# Fitting a helical minibinder to an FHA domain-containing protein

The site on this FHA domain-containing protein, from an unclassified Chloroflexota bacterium, posed a problem of mixed chemistry. Built mostly from loops and a short stretch of strand, it put greasy side chains next to carboxylates and backbone polar groups. A binder had to cover the former without stripping water from the latter and leaving them unpaired.

Target sequence, possibly one domain of the protein: MTDKGAGVICPSCGIENLPGTLFCVQCGTYLPSGGPLRTESFPEQERVPARPWRSEEGAEREKALSIDLEIVNTGREMTLALDSEILLGRLDAAHGIFPEVDLAADGGLEHGISRRHARVYMREGHCFIEDLDSTNGTFLNAERLTPYLPYRFNDGDTLSLGTMQLKIHVHTVD

Starting binder, 66 residues: SSPRTEWRVELMRRIFEAMREFLRAGNYRPFFLVLEVALEKMRRYRNDPEVMRRVEELIREIFGGQ

Here is the predicted structure of the unmutated complex.
Amino acid sequence: MTDKGAGVICPSCGIENLPGTLFCVQCGTYLPSGGPLRTESFPEQERVPARPWRSEEGAEREKALSIDLEIVNTGREMTLALDSEILLGRLDAAHGIFPEVDLAADGGLEHGISRRHARVYMREGHCFIEDLDSTNGTFLNAERLTPYLPYRFNDGDTLSLGTMQLKIHVHTVD
Amino acid sequence: SSPRTEWRVELMRRIFEAMREFLRAGNYRPFFLVLEVALEKMRRYRNDPEVMRRVEELIREIFGGQ
């Protein structure tokens, strides 16, 4: 077996993953060195253990991100920090479900929103959304998301949970 | 207080008020489920001292009898 194209060692569990693997097949840890190779953005680094990331000025500092959500059908707006995962859905206290974005009062049931519908979070300066196997689906710019897969989104994208449309603005926190 | 701080405090208020209502009703299974949610959120907010100060005030307000 040669060193050429050696897989990505998961930093969490230590198992080797195939080159290009984004998430460890054993534990699900994100593998940044195995990112997409569509553009050949990393053409000749495969033979090198990555030189240690020395703390480069600005390279390790992620800006804190916040999102502004506008619920289109009601006009309600909210601002949320992405320093942790944001659950979108309908509150159900009896089952311990308390979404950071509770859409029950905005007609969430009528729009087909699940109690645990989708989650939003930040990784390495990028925003991601994941459908949580919702009954009526999560849509990003009209494209239905595959459950549990992360999809990157950007400022100004349109999100739909079931039939409820939300406008998203992403900005840095002062 | 910032809007992000107020948002988190309001979420914690809803959590604690649900706990109080379940406790008053003797409905202990959902009380303990929501207690676990409360603990998870507080761990998530642990490094934000303004939020944690406000959460302590909420606990006294909702459970302290005053």

Every structure and binding outcome here was computed, and none was measured.

In the starting model, binder helices 1 and 2 lay across the target loop from A93 to E100, with binder L11, I15, A18 and V34 around target F98. The beginning of helix 1 reached target L80 and A81, and binder K41 and R44 formed salt bridges with target E100. Each mutant was made from the working design, the best so far, and compared with it.

## V34L

If V34L was made, the binder was predicted to bind the target less well. Valine in helix 2 had rested against target F98, whereas the leucine mutant could not be placed reliably. The longer side chain may have crowded the ring, and valine stayed.

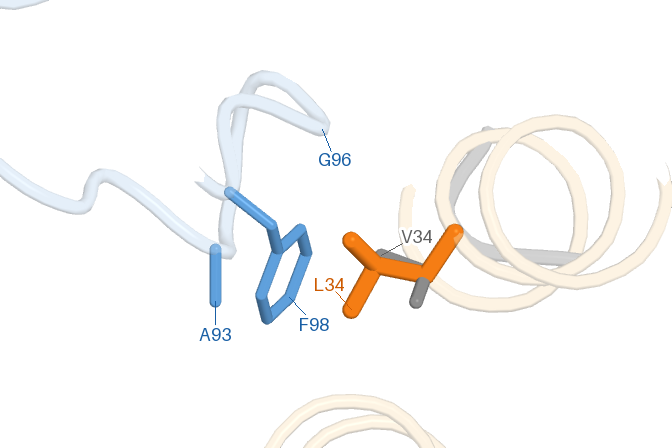
V34L laid onto the earlier design's pose near target A93, G96 and F98, with the old side chain gray, the new one orange and target residues blue. Throughout, dashed lines are the polar contacts of just the one model drawn; only those that persist from model to model count as bonds in the text.

## V37N and R44Q

V37N and R44Q together strongly disfavored predicted binding and were dropped. In helix 2, V37 had covered target G96 and R44 had paired with target E100. The mutant had no dependable pose. Burying an amide or losing a charge pair could each be costly, but the two effects were not separated.

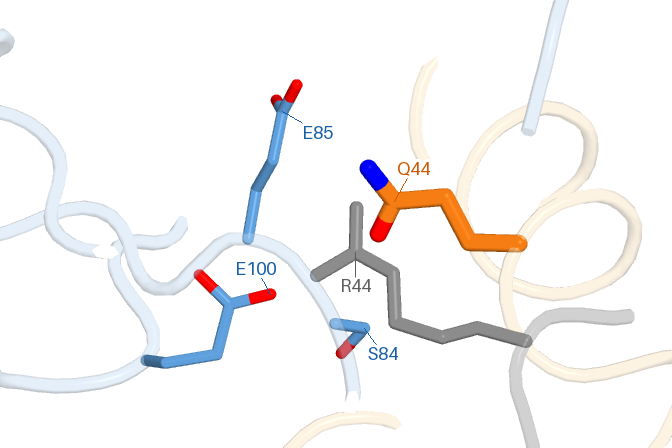
R44Q with target S84, E85 and E100.

## R4V and P30K

Basically, R4V with P30K pushed predicted binding upward. In helix 1, R4 had touched target A81 and V173; in the shifted pose, valine lay against target L80 and A81, a plausible home for a compact apolar group. In helix 2, lysine kept proline's contact with target A94. This mutant could not apportion the credit, and both mutations entered the working design.

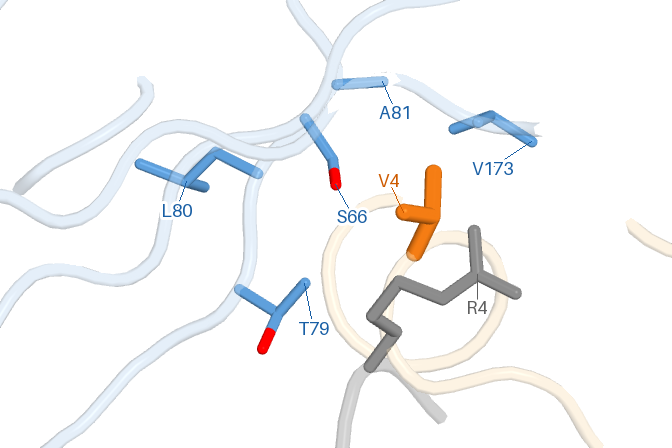
R4V with target S66, T79, L80, A81 and V173.

## L33M and R43I

When L33M and R43I were introduced, predicted binding was essentially unchanged. Methionine covered target H95 and G96 as leucine had, and neither residue at position 43, also in helix 2, held a steady target contact. Binder V4 additionally reached target T79, with no evident benefit. Neither mutation was kept.

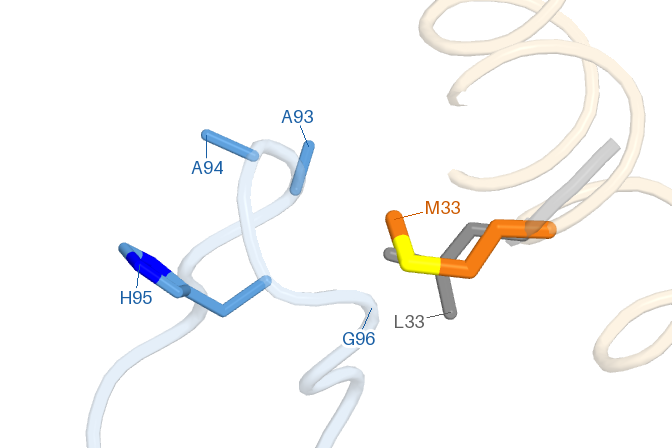
L33M with target A93, A94, H95 and G96.

## V4I

Bottom line on V4I: predicted binding was about the same. Isoleucine retained valine's contact with target A81 but lost the one with L80. Either branched hydrocarbon apparently suited this strand, and valine remained.

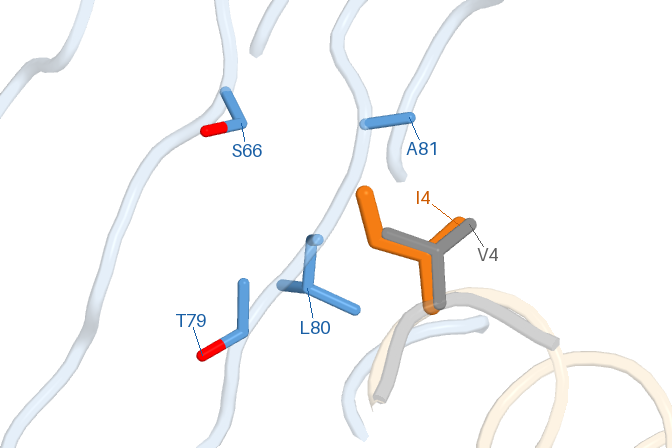
V4I with target S66, T79, L80 and A81.

## F22L

With F22L made, the binder was expected to bind far worse. The phenylalanine in helix 1 had leaned on target A93, and with leucine the position of the binder became uncertain. A broad, flat ring may cover this small residue in a way leucine cannot. F22 was retained.

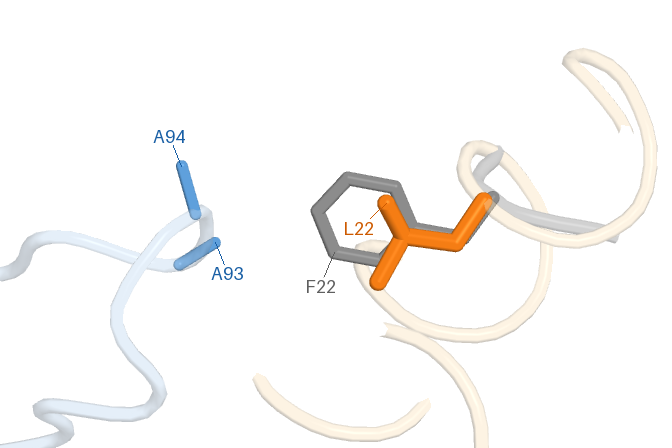
F22L with target A93 and A94.

## V4R

V4R, which restored the starting residue, disfavored predicted binding and was discarded. Arginine touched target A81 but not L80. Isoleucine had lost L80 harmlessly, so the likelier cost was a long, charged side chain in an apolar spot. Because binder K30 was still present, this comparison showed that valine contributed in its own right.

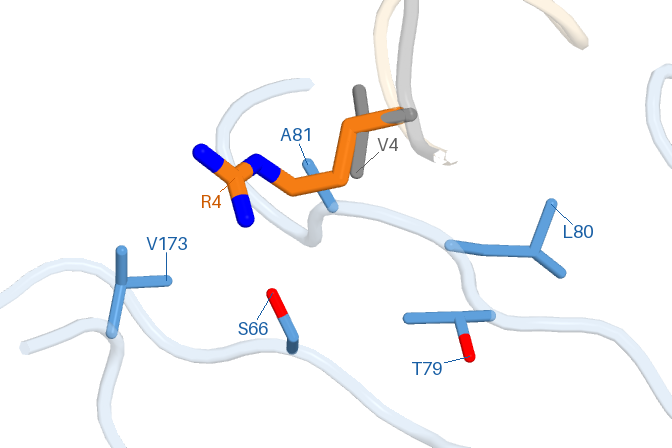
V4R with target S66, T79, L80, A81 and V173.

## W7N

W7N pushed predicted binding sharply upward. Tryptophan in helix 1 had lain against target L80, while asparagine hydrogen-bonded to the backbone of target T79. The pose shifted, and binder V4 also met T79. I would infer that the small amide satisfied an exposed strand backbone and let the helix settle where the indole had been obstructive. N7 joined the working design.

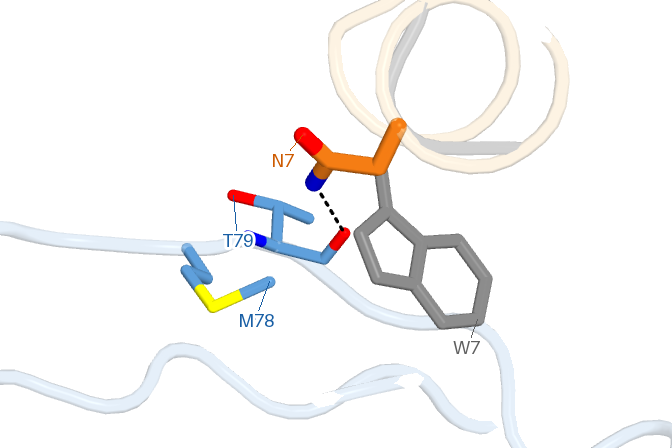
W7N with target M78 and T79, the old binder laid onto the new pose.

## N7Y and V37A

When N7Y and V37A were introduced, predicted binding was greatly weakened. Tyrosine gave up the T79 hydrogen bond for one to the backbone of target A81, and touched target L80 and E100. Alanine kept valine's contact with target F98 but lost G96.

In the shifted pose, binder K41 reached target F98, and binder R44 traded target S84 for E85, adding a salt bridge. These new contacts evidently did not compensate. The result fitted a dislike of aromatics at position 7, but V37A could also have been responsible. Both were dropped.

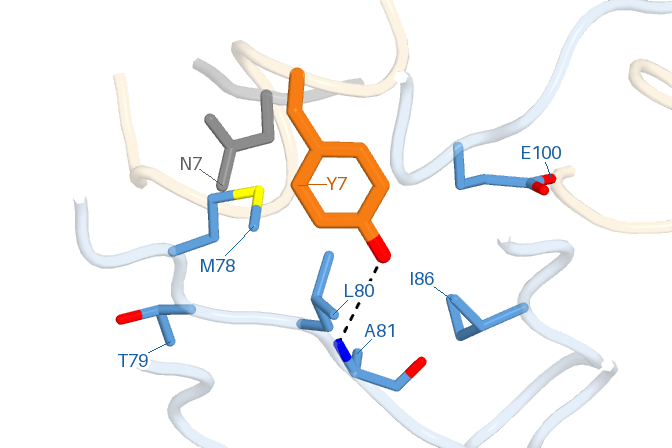
N7Y with target M78, T79, L80, A81, I86 and E100.

## L11F

The verdict on L11F was poorer predicted binding. Phenylalanine in helix 1 met the same target residues as leucine: F98, P99 and E100. Elsewhere, binder V4 lost target L80, binder R14 lost target L91, and binder K41 lost its hydrogen bond to the F98 backbone. The ring probably propped the surfaces apart, so leucine stayed.

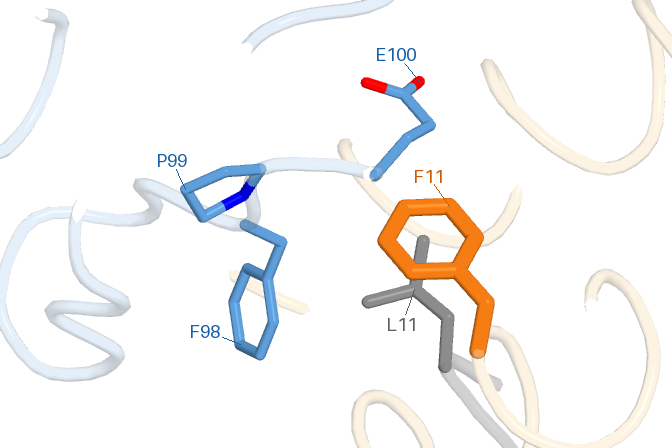
L11F with target F98, P99 and E100.

## L23I

If L23I was made, the binder was predicted to bind about equally well. Leucine in helix 1 had only grazed target C27 and G28, and isoleucine sat more firmly against G28. This peripheral contact seemed to matter little, and the mutation was not kept.

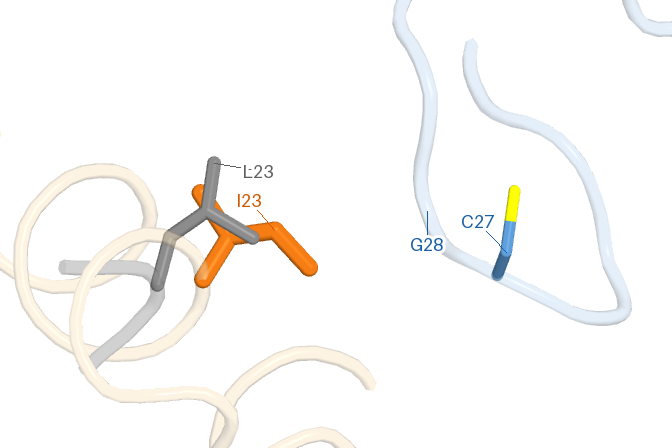
L23I with target C27 and G28.

## L35T and N47Y

L35T and N47Y together had a neutral influence on predicted binding. Leucine in helix 2 had touched target F23, whereas threonine found no steady partner in the shifted pose. Binder loop position 47 made no lasting target contact before or after. The leucine contact therefore looked dispensable, and the working design was unchanged.

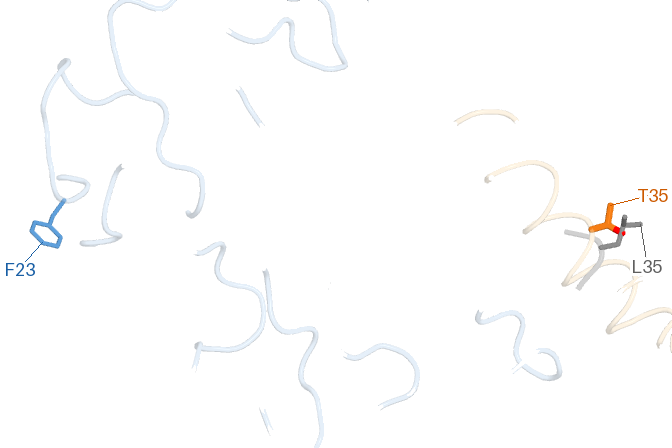
L35T with target F23.

## A18L

Basically, A18L drove predicted binding far downward. Alanine in helix 1 had sat against target F98, and the leucine mutant yielded no trustworthy arrangement. As at position 34, there was probably no room for extra carbons beside that ring. Alanine remained.

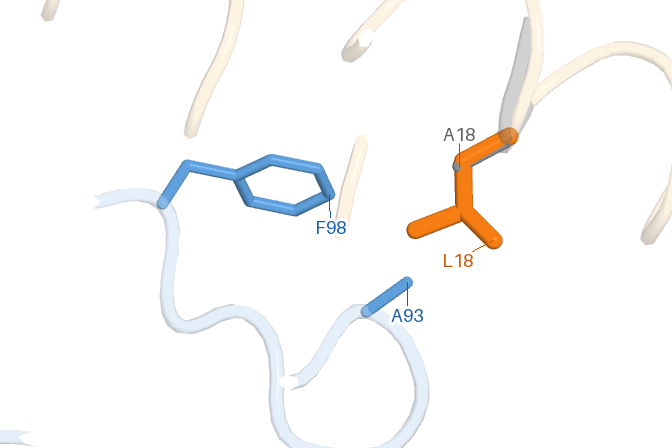
A18L laid onto the earlier design's pose near target A93 and F98.

## L35Q

When L35Q was introduced, predicted binding improved. In place of leucine's contact with target F23, glutamine lay along target T21 and L22 and hydrogen-bonded to the L22 backbone. The pose shifted, and binder F16 and I59 took over contact with F23. Glutamine seemingly offered both a polar tip, which leucine lacked, and more reach than threonine. It entered the working design.

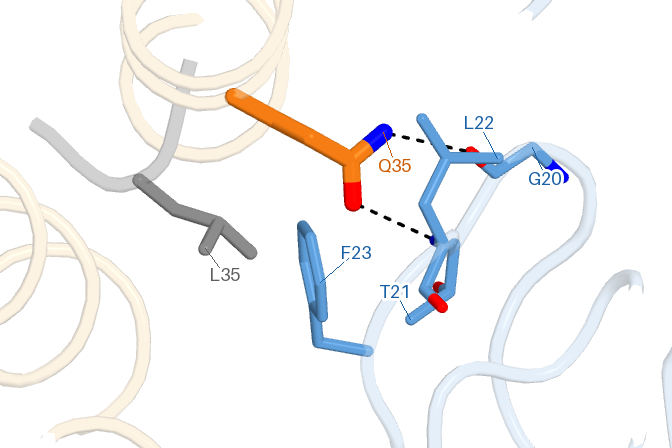
L35Q with target G20, T21, L22 and F23.

## Y28M

Bottom line on Y28M: predicted binding was essentially unaffected. Tyrosine in helix 2 had made no steady target contact, while methionine reached target C27. As the pose shifted, binder F31 met target G28 and binder F32 met target V25 and G28, but binder F16 and I59 left target F23. This looked like an even exchange and was not adopted.

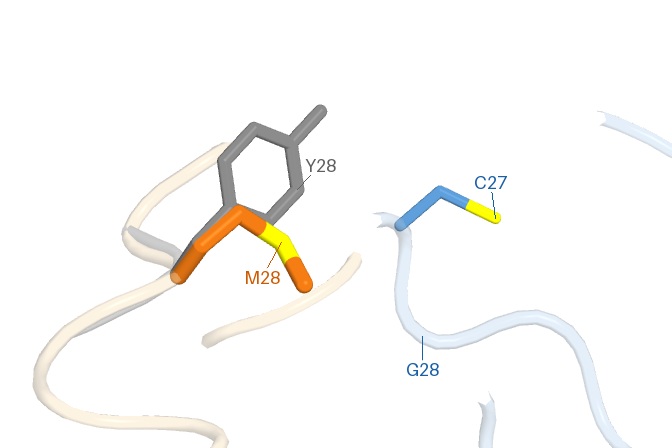
Y28M with target C27 and G28, the old binder laid onto the new pose.

## F22K and R43V

With F22K and R43V made, the binder was expected to bind much worse. Lysine only brushed target A93 and A94, which phenylalanine had covered, and binder K30 lost A94 too. Valine at 43 skimmed target F42, where arginine had had no regular partner. The earlier F22L result pointed suspicion at the missing ring, although this pair did not isolate it. Both were discarded.

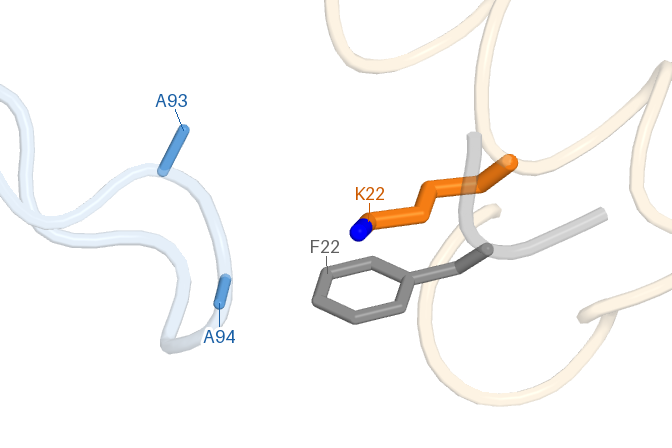
F22K with target A93 and A94.

## R43K and E56D

R43K with E56D was neutral for predicted binding. Lysine, like arginine, made no steady target contact. In helix 3, where glutamate had been unengaged, aspartate touched target P36 and L37 and hydrogen-bonded to the L37 backbone. The contacts did not explain why this brought no gain, and neither mutation was kept.

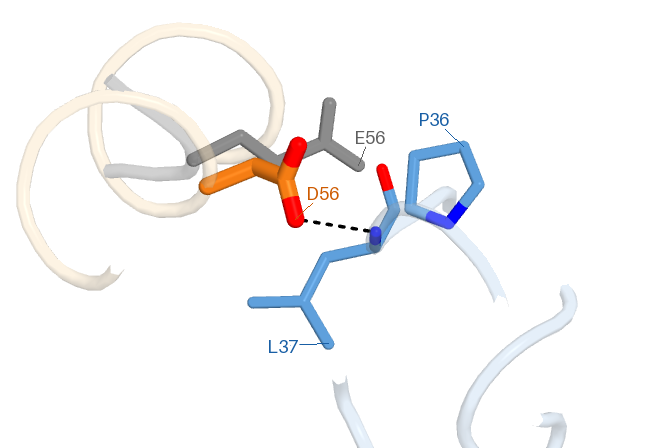
E56D with target P36 and L37.

## G64H

G64H moved predicted binding essentially nowhere. Glycine in the binder's terminal loop had had no stable target contact, and histidine merely grazed target G34 and P36 in a shifted pose. So light a touch presumably buried little surface, and glycine stayed.

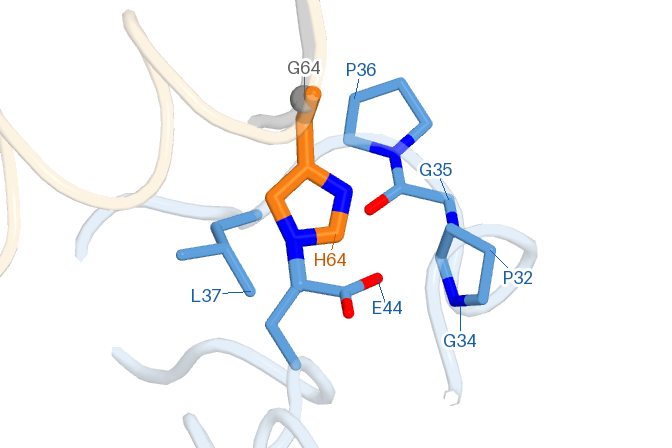
G64H with target P32, G34, G35, P36, L37 and E44, the old binder laid onto the new pose.

## The resulting design

The best design carried R4V, W7N, P30K and L35Q. Its interface was modelled with confidence, and it was predicted to bind far better than the starting binder.

Final sequence: SSPVTENRVELMRRIFEAMREFLRAGNYRKFFLVQEVALEKMRRYRNDPEVMRRVEELIREIFGGQ

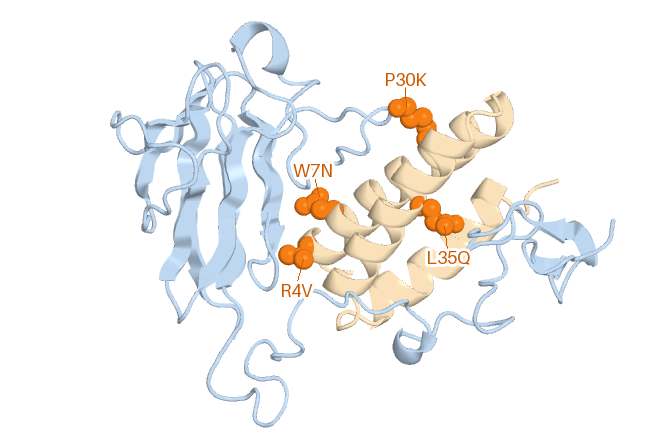
The whole final complex, with the target pale blue, the binder pale orange and side chains that differ from the start as orange spheres.

## What the target wanted from a binder

The predictions favored a closely fitted apolar surround for target F98, made of binder L11, I15, A18, V34 and V37. Enlarging position 11, 18 or 34 was unfavorable. They also favored the phenylalanine ring at binder position 22, over target A93 and A94, and valine or isoleucine rather than arginine at position 4, beside target A81.

Where the target offered backbone, the predictions favored amides: binder N7 for target T79 and binder Q35 for target L22. Binder R8 paired with target D83, and binder K41 and R44 with target E100, although none of these charges was tested alone. Added contacts from binder positions 23, 28, 56 and 64 brought no predicted gain. The things to avoid were extra bulk around target F98, loss of the ring at binder position 22, and a large aromatic at position 7.